# Nanobody replacements against a YfiT family bacillithiol transferase

The target is a YfiT family bacillithiol transferase from Flavobacteriaceae.

Target sequence: MLKILITKLDTPYRPEGWPIRQVVHHISDSHYNSYTRFKWAMTEDNPVIKVYNENAWSQQHDYNAPIENSLLHIKVIHAKLVHFVKGLTFEDLKRTFIHPDGNETVALNENSGIYAWHSNHHFAHIERLLKKNEW

Starting nanobody, numbered sequentially along the chain: QVQLVETGGGSVQAGDSLTLSCAASERISDFSVIGWYRQVPGKEREPVAALITDLDITNYADSVEGRFTISRDNAKNTMYLRMSSLKPEDTAVYYCAALGSRRGSGVYEYWGQGTQVTVSS

Structures and outcomes are computed, not measured, with binding changes reflecting how a structure prediction model rates each interface.

## Mutant 1

L55→K, A98→E and G104→L are predicted to destabilize the complex. Binder L55, in CDR2, rests against target S112, Y115 and A116, while the two CDR3 positions only graze the target. The mutant cannot be placed reliably, possibly because lysine brings a charge onto an uncharged patch. The starting design stays.

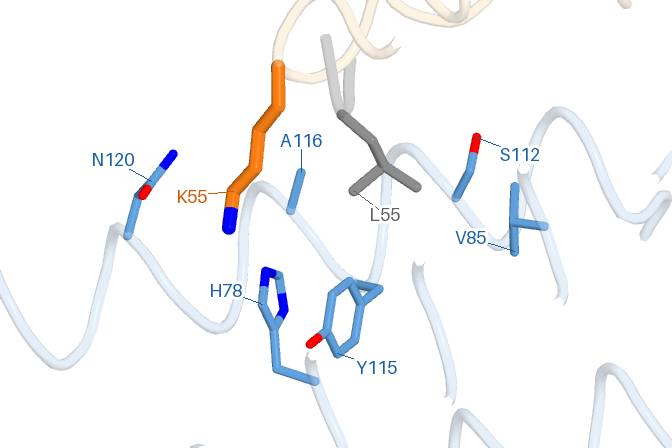
L55→K laid onto the earlier pose near target S112, Y115 and A116, with the old side chain gray, the new one orange and target residues blue. These views use one predicted model apiece and draw its polar contacts as dashes; the text counts only contacts that most of the models share.

## Mutant 2

With I52→L, T58→E and A97→M, the nanobody is less likely to bind, by the model. Binder I52 (CDR2) contacts target V85 and L93, T58 brushes target K86, and A97 (CDR3) meets target F90. No dependable pose emerges. Methionine may be too long beside F90, but the cause is not isolated.

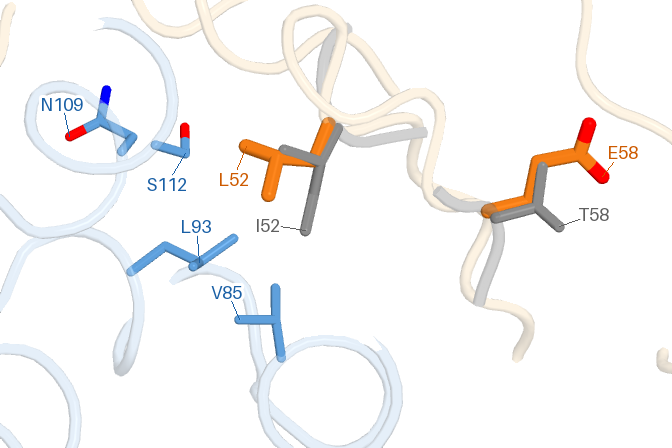
I52→L and T58→E, with target V85, L93, N109 and S112.

## Mutant 3

D54→T, T58→I and G100→T are predicted to be neutral together. In CDR2, T54 keeps the contact with target G113 and adds packing and a hydrogen bond to target S112. Binder positions 58 and 100 remain peripheral. The added contacts bring no evident net gain, and the starting design stays.

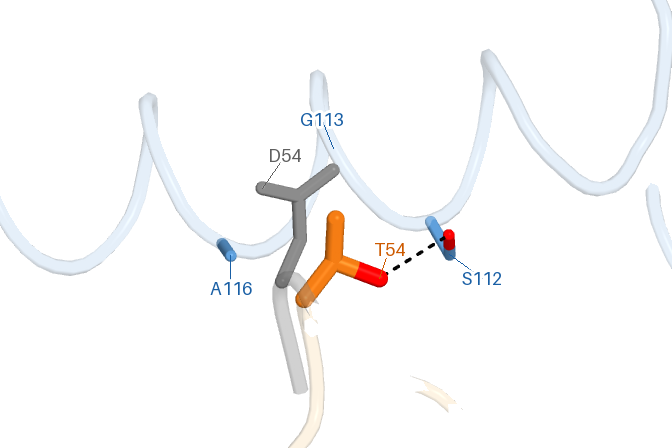
D54→T, with target S112, G113 and A116.

## Mutant 4

The combination S32→T, L99→V and S101→R is inferior by the score. Originally, S32 in CDR1 hydrogen-bonds to target N109, while in CDR3, L99 lies against target F90 and K94, and S101 against target E110. The mutant's placement is uncertain; the shorter valine may fail to span leucine's contacts.

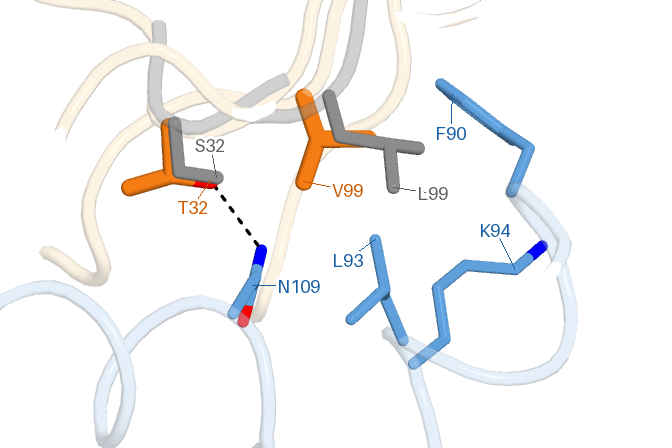
L99→V and S32→T, with target F90, K94 and N109.

## Mutant 5

Pairing L55→F with I57→G is predicted to be deleterious. Both sit in CDR2, where L55 meets the target helix bearing Y115, and I57 covers target V82, V85 and K86. The model finds no convincing arrangement. Glycine plausibly removes useful hydrophobic surface, and a rigid ring may fit poorly at 55.

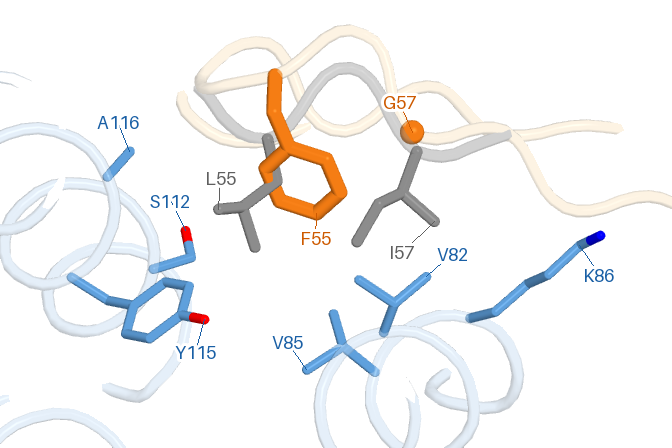
L55→F and I57→G laid onto the earlier pose, with target V82, V85 and Y115.

## Mutant 6

D54→Q and A97→V are predicted to stabilize the complex, giving the best design so far. Binder Q54 still touches target G113 and V97 still touches target F90, while binder S101 loses target E110. The contacts do not explain the gain, though valine may fill the space beside F90 better, or removing aspartate's charge may help.

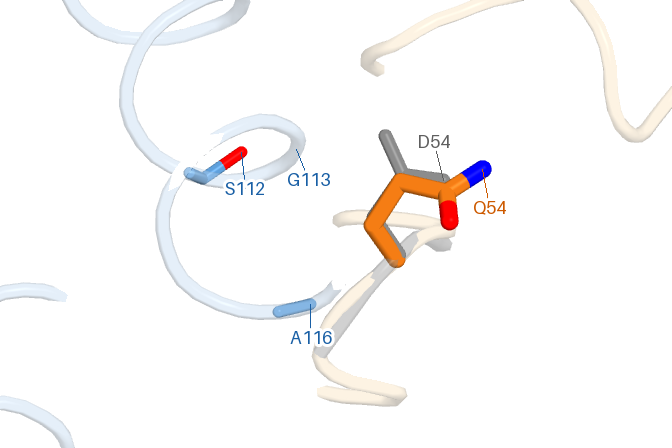
D54→Q, with target S112, G113 and A116.

## Mutant 7

S32→A with L99→V is far inferior to mutant 6 by the score. Alanine lacks the hydroxyl that serine offers target N109, and valine shortens a side chain that reaches target F90, K94 and N109. Either loss could matter, but there is no trustworthy pose to inspect.

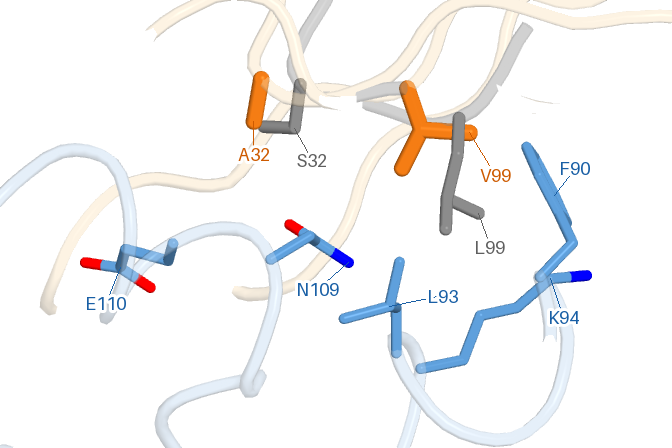
L99→V and S32→A, with target F90, K94 and N109.

## Mutant 8

I57→T, V97→I and L99→F are predicted to be strongly deleterious. Binder I57 had covered target V82 and V85, with V97 and L99 sharing target F90. The new geometry is unresolved. Threonine may be too polar for the valine patch, and the larger residues may crowd F90.

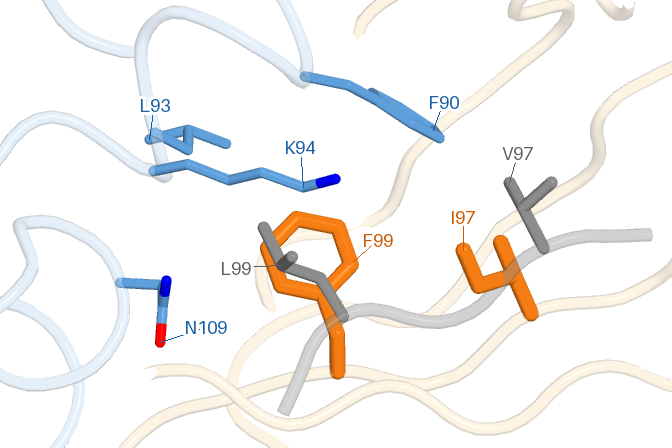
L99→F and V97→I, with target F90, L93 and K94.

## Mutant 9

After N59→D, L99→F and E109→K, binding is much less likely, by the model. Binder N59 (CDR2) hydrogen-bonds to the backbone of target K86 and L88, and binder E109 (CDR3) forms a salt bridge with target K94, despite sitting near the like-charged target E91. The mutant does not dock convincingly. Losing the amide donor, reversing the charge or enlarging residue 99 could each contribute.

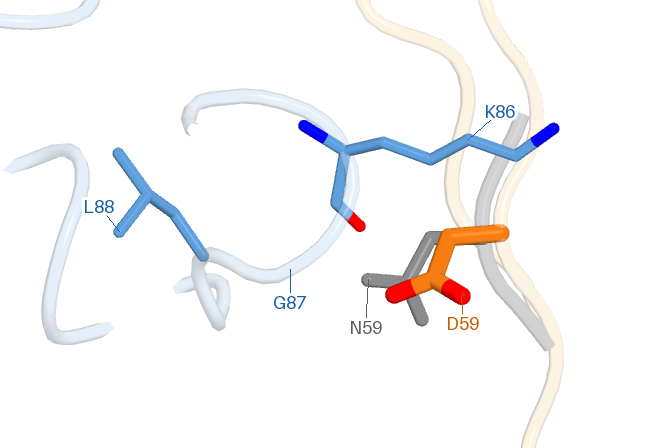
N59→D laid onto the earlier pose, with target K86, G87 and L88.

## Mutant 10

S32→N, N59→T and V107→K are predicted to be beneficial, and all enter the best design so far. Binder N32 preserves the hydrogen bond to target N109. T59 keeps the backbone bond to target L88 and trades the one to K86 for packing against both. K107, in CDR3, finds no consistent partner. Framework Y37 gains packing and a hydrogen bond with target E91, so the benefit may be partly indirect.

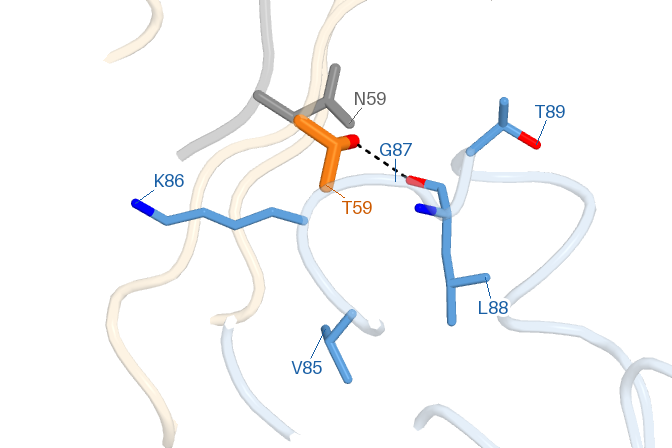
N59→T, with target K86, G87 and L88.

## Mutant 11

L55→G and L99→F are predicted to destabilize the complex greatly relative to mutant 10. Glycine removes the side chain that meets target S112, Y115 and A116, while phenylalanine adds bulk where leucine meets target F90, L93, K94 and N109. Both hydrophobic contacts may suffer, although the binding mode is undetermined.

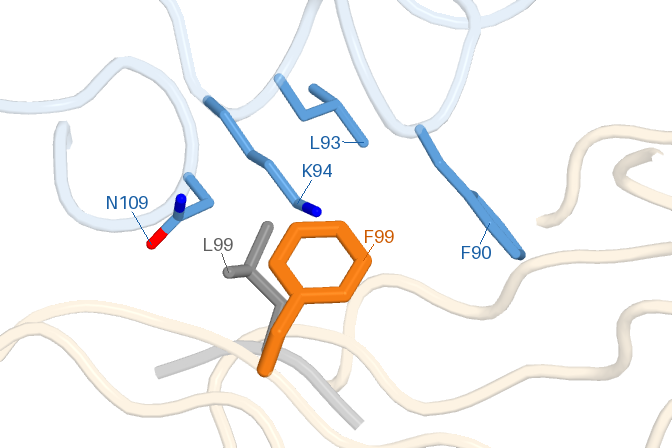
L99→F, with target F90, L93, K94 and N109.

## Mutant 12

The mutant carrying I52→L, L55→M and G100→L is superior by the score and becomes the best design so far. Binder L52 reaches target V85 as well as L93. M55 keeps target S112 and Y115 and exchanges A116 for L81, suggesting that a flexible nonpolar chain suits this patch. L100 makes no lasting contact.

Elsewhere, binder Y37 trades packing against target E91 for hydrogen bonds to its backbone and to target K94, and framework P47 meets target F90. Binder L99 loses target L93, and binder G106 loses its backbone bond to target N109. No single replacement can take the credit.

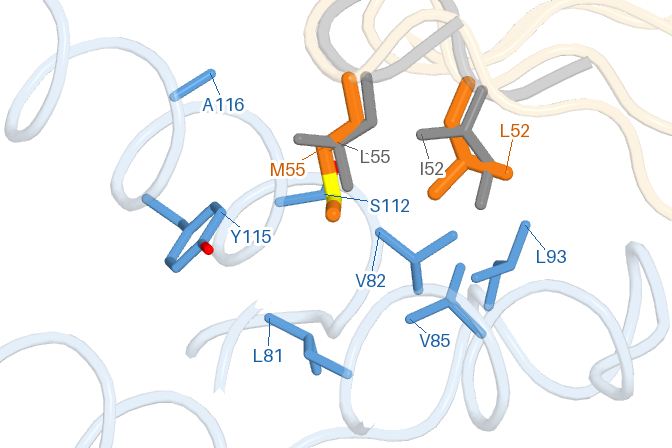
L55→M and I52→L, with target L81, V85, L93 and Y115.

## Mutant 13

A50→S, Q54→P and K107→V make binding far less likely, by the model. In CDR2, S50 loses alanine's contact with target F90, while P54 touches target S112 as well as G113. In mutant 12, binder K107 forms a salt bridge with target E110 and a hydrogen bond to the target T105 backbone; valine instead leans on target K94. Binder Y37 also loses its hydrogen bonds. These losses seem to outweigh new contacts from binder L52 and T59.

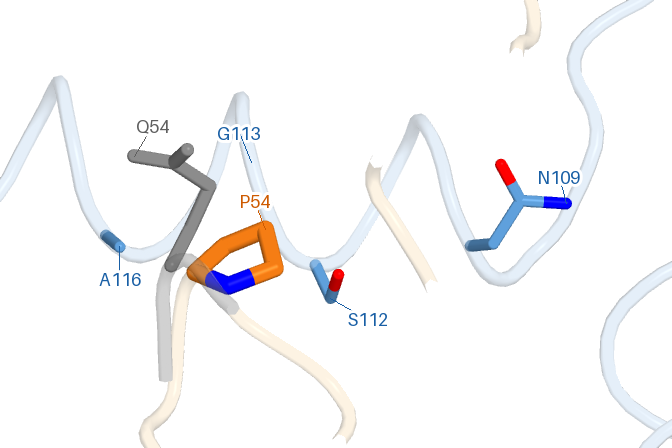
Q54→P, with target S112, G113 and A116.

## Mutant 14

I34→L, I57→L and L99→G are predicted to be deleterious. Binder residue 34, in CDR1, stays marginal, and L57 holds target V82 and V85 but releases K86. G99 only skims target F90 and gives up K94 and N109. Although binder L52 gains contacts, V33, Y37 and P47 lose some. Thinner packing around F90 is a plausible cause.

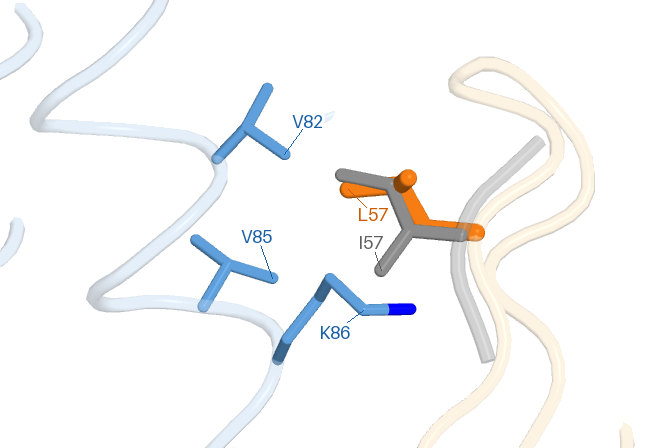
I57→L, with target V82, V85 and K86.

## Mutant 15

Combining V33→L, A50→L and I57→F is predicted to destabilize the complex severely. Binder V33 (CDR1) and A50 both adjoin target F90, and I57 lies along the target helix bearing V82 and V85. Each replacement adds volume, so crowding could explain why the model settles on no clear orientation.

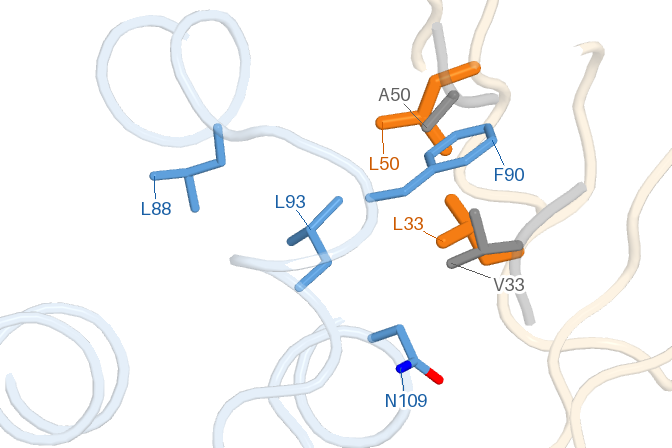
V33→L and A50→L, with target L88, F90 and L93.

## Mutant 16

Q54→F, T59→N and V97→A give a design far inferior by the score. Binder F54 still meets target G113, A97 still meets target F90, and N59 regains its bond to the target K86 backbone. However, binder Y37 loses its bonds to target K94 and the E91 backbone, P47 leaves target T89, and binder E109 approaches the like-charged E91. These shifts may underlie the decline, despite a new contact between binder R103 and target E104.

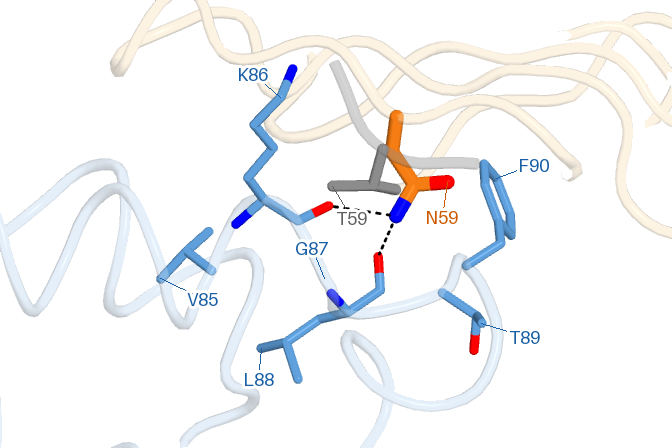
T59→N, with target K86, L88 and T89.

## Final design and what the target favors

Mutant 12 is the best overall, carrying S32→N, I52→L, D54→Q, L55→M, N59→T, A97→V, G100→L and V107→K. It is far superior to the start by the score, and its interface is predicted with moderate confidence.

Final sequence: QVQLVETGGGSVQAGDSLTLSCAASERISDFNVIGWYRQVPGKEREPVAALLTQMDITTYADSVEGRFTISRDNAKNTMYLRMSSLKPEDTAVYYCVALLSRRGSGKYEYWGQGTQVTVSS

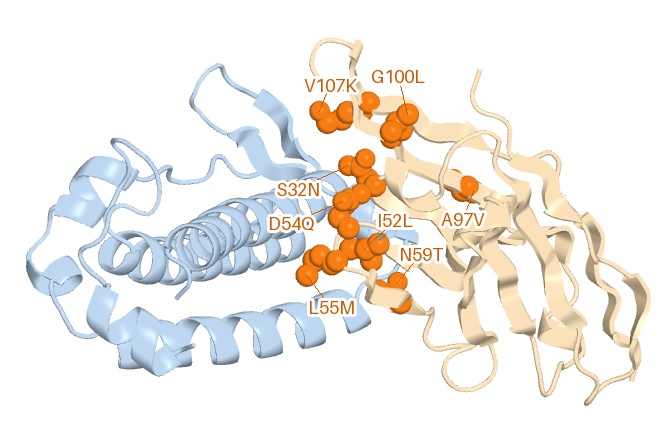
The final complex, with the target pale blue, the binder pale orange and side chains that differ from the start as orange spheres.

Because replacements always come in groups, preferences at single positions are inferences. The predictions favor a fitted hydrophobic surround for target F90, built from binder V33, Y37, P47, A50, V97 and L99. They also favor aliphatic or flexible nonpolar CDR2 residues against the target helices: L52 at V85 and L93, M55 at L81 and Y115, and I57 at V82 and V85.

Around this core, the model prefers polar partners: binder Y37 bonding to target E91 and K94, T59 to the target L88 backbone, and the neutral amides N32 and Q54 beside target N109 and G113. Binder K107 and E109 complement the charges of target E110 and K94, respectively.

The predictions argue against shrinking binder L99 or making it aromatic, replacing I57, putting lysine, glycine or phenylalanine at 55, adding bulk at 33 and 50, and combinations that cost Y37 its hydrogen bonds.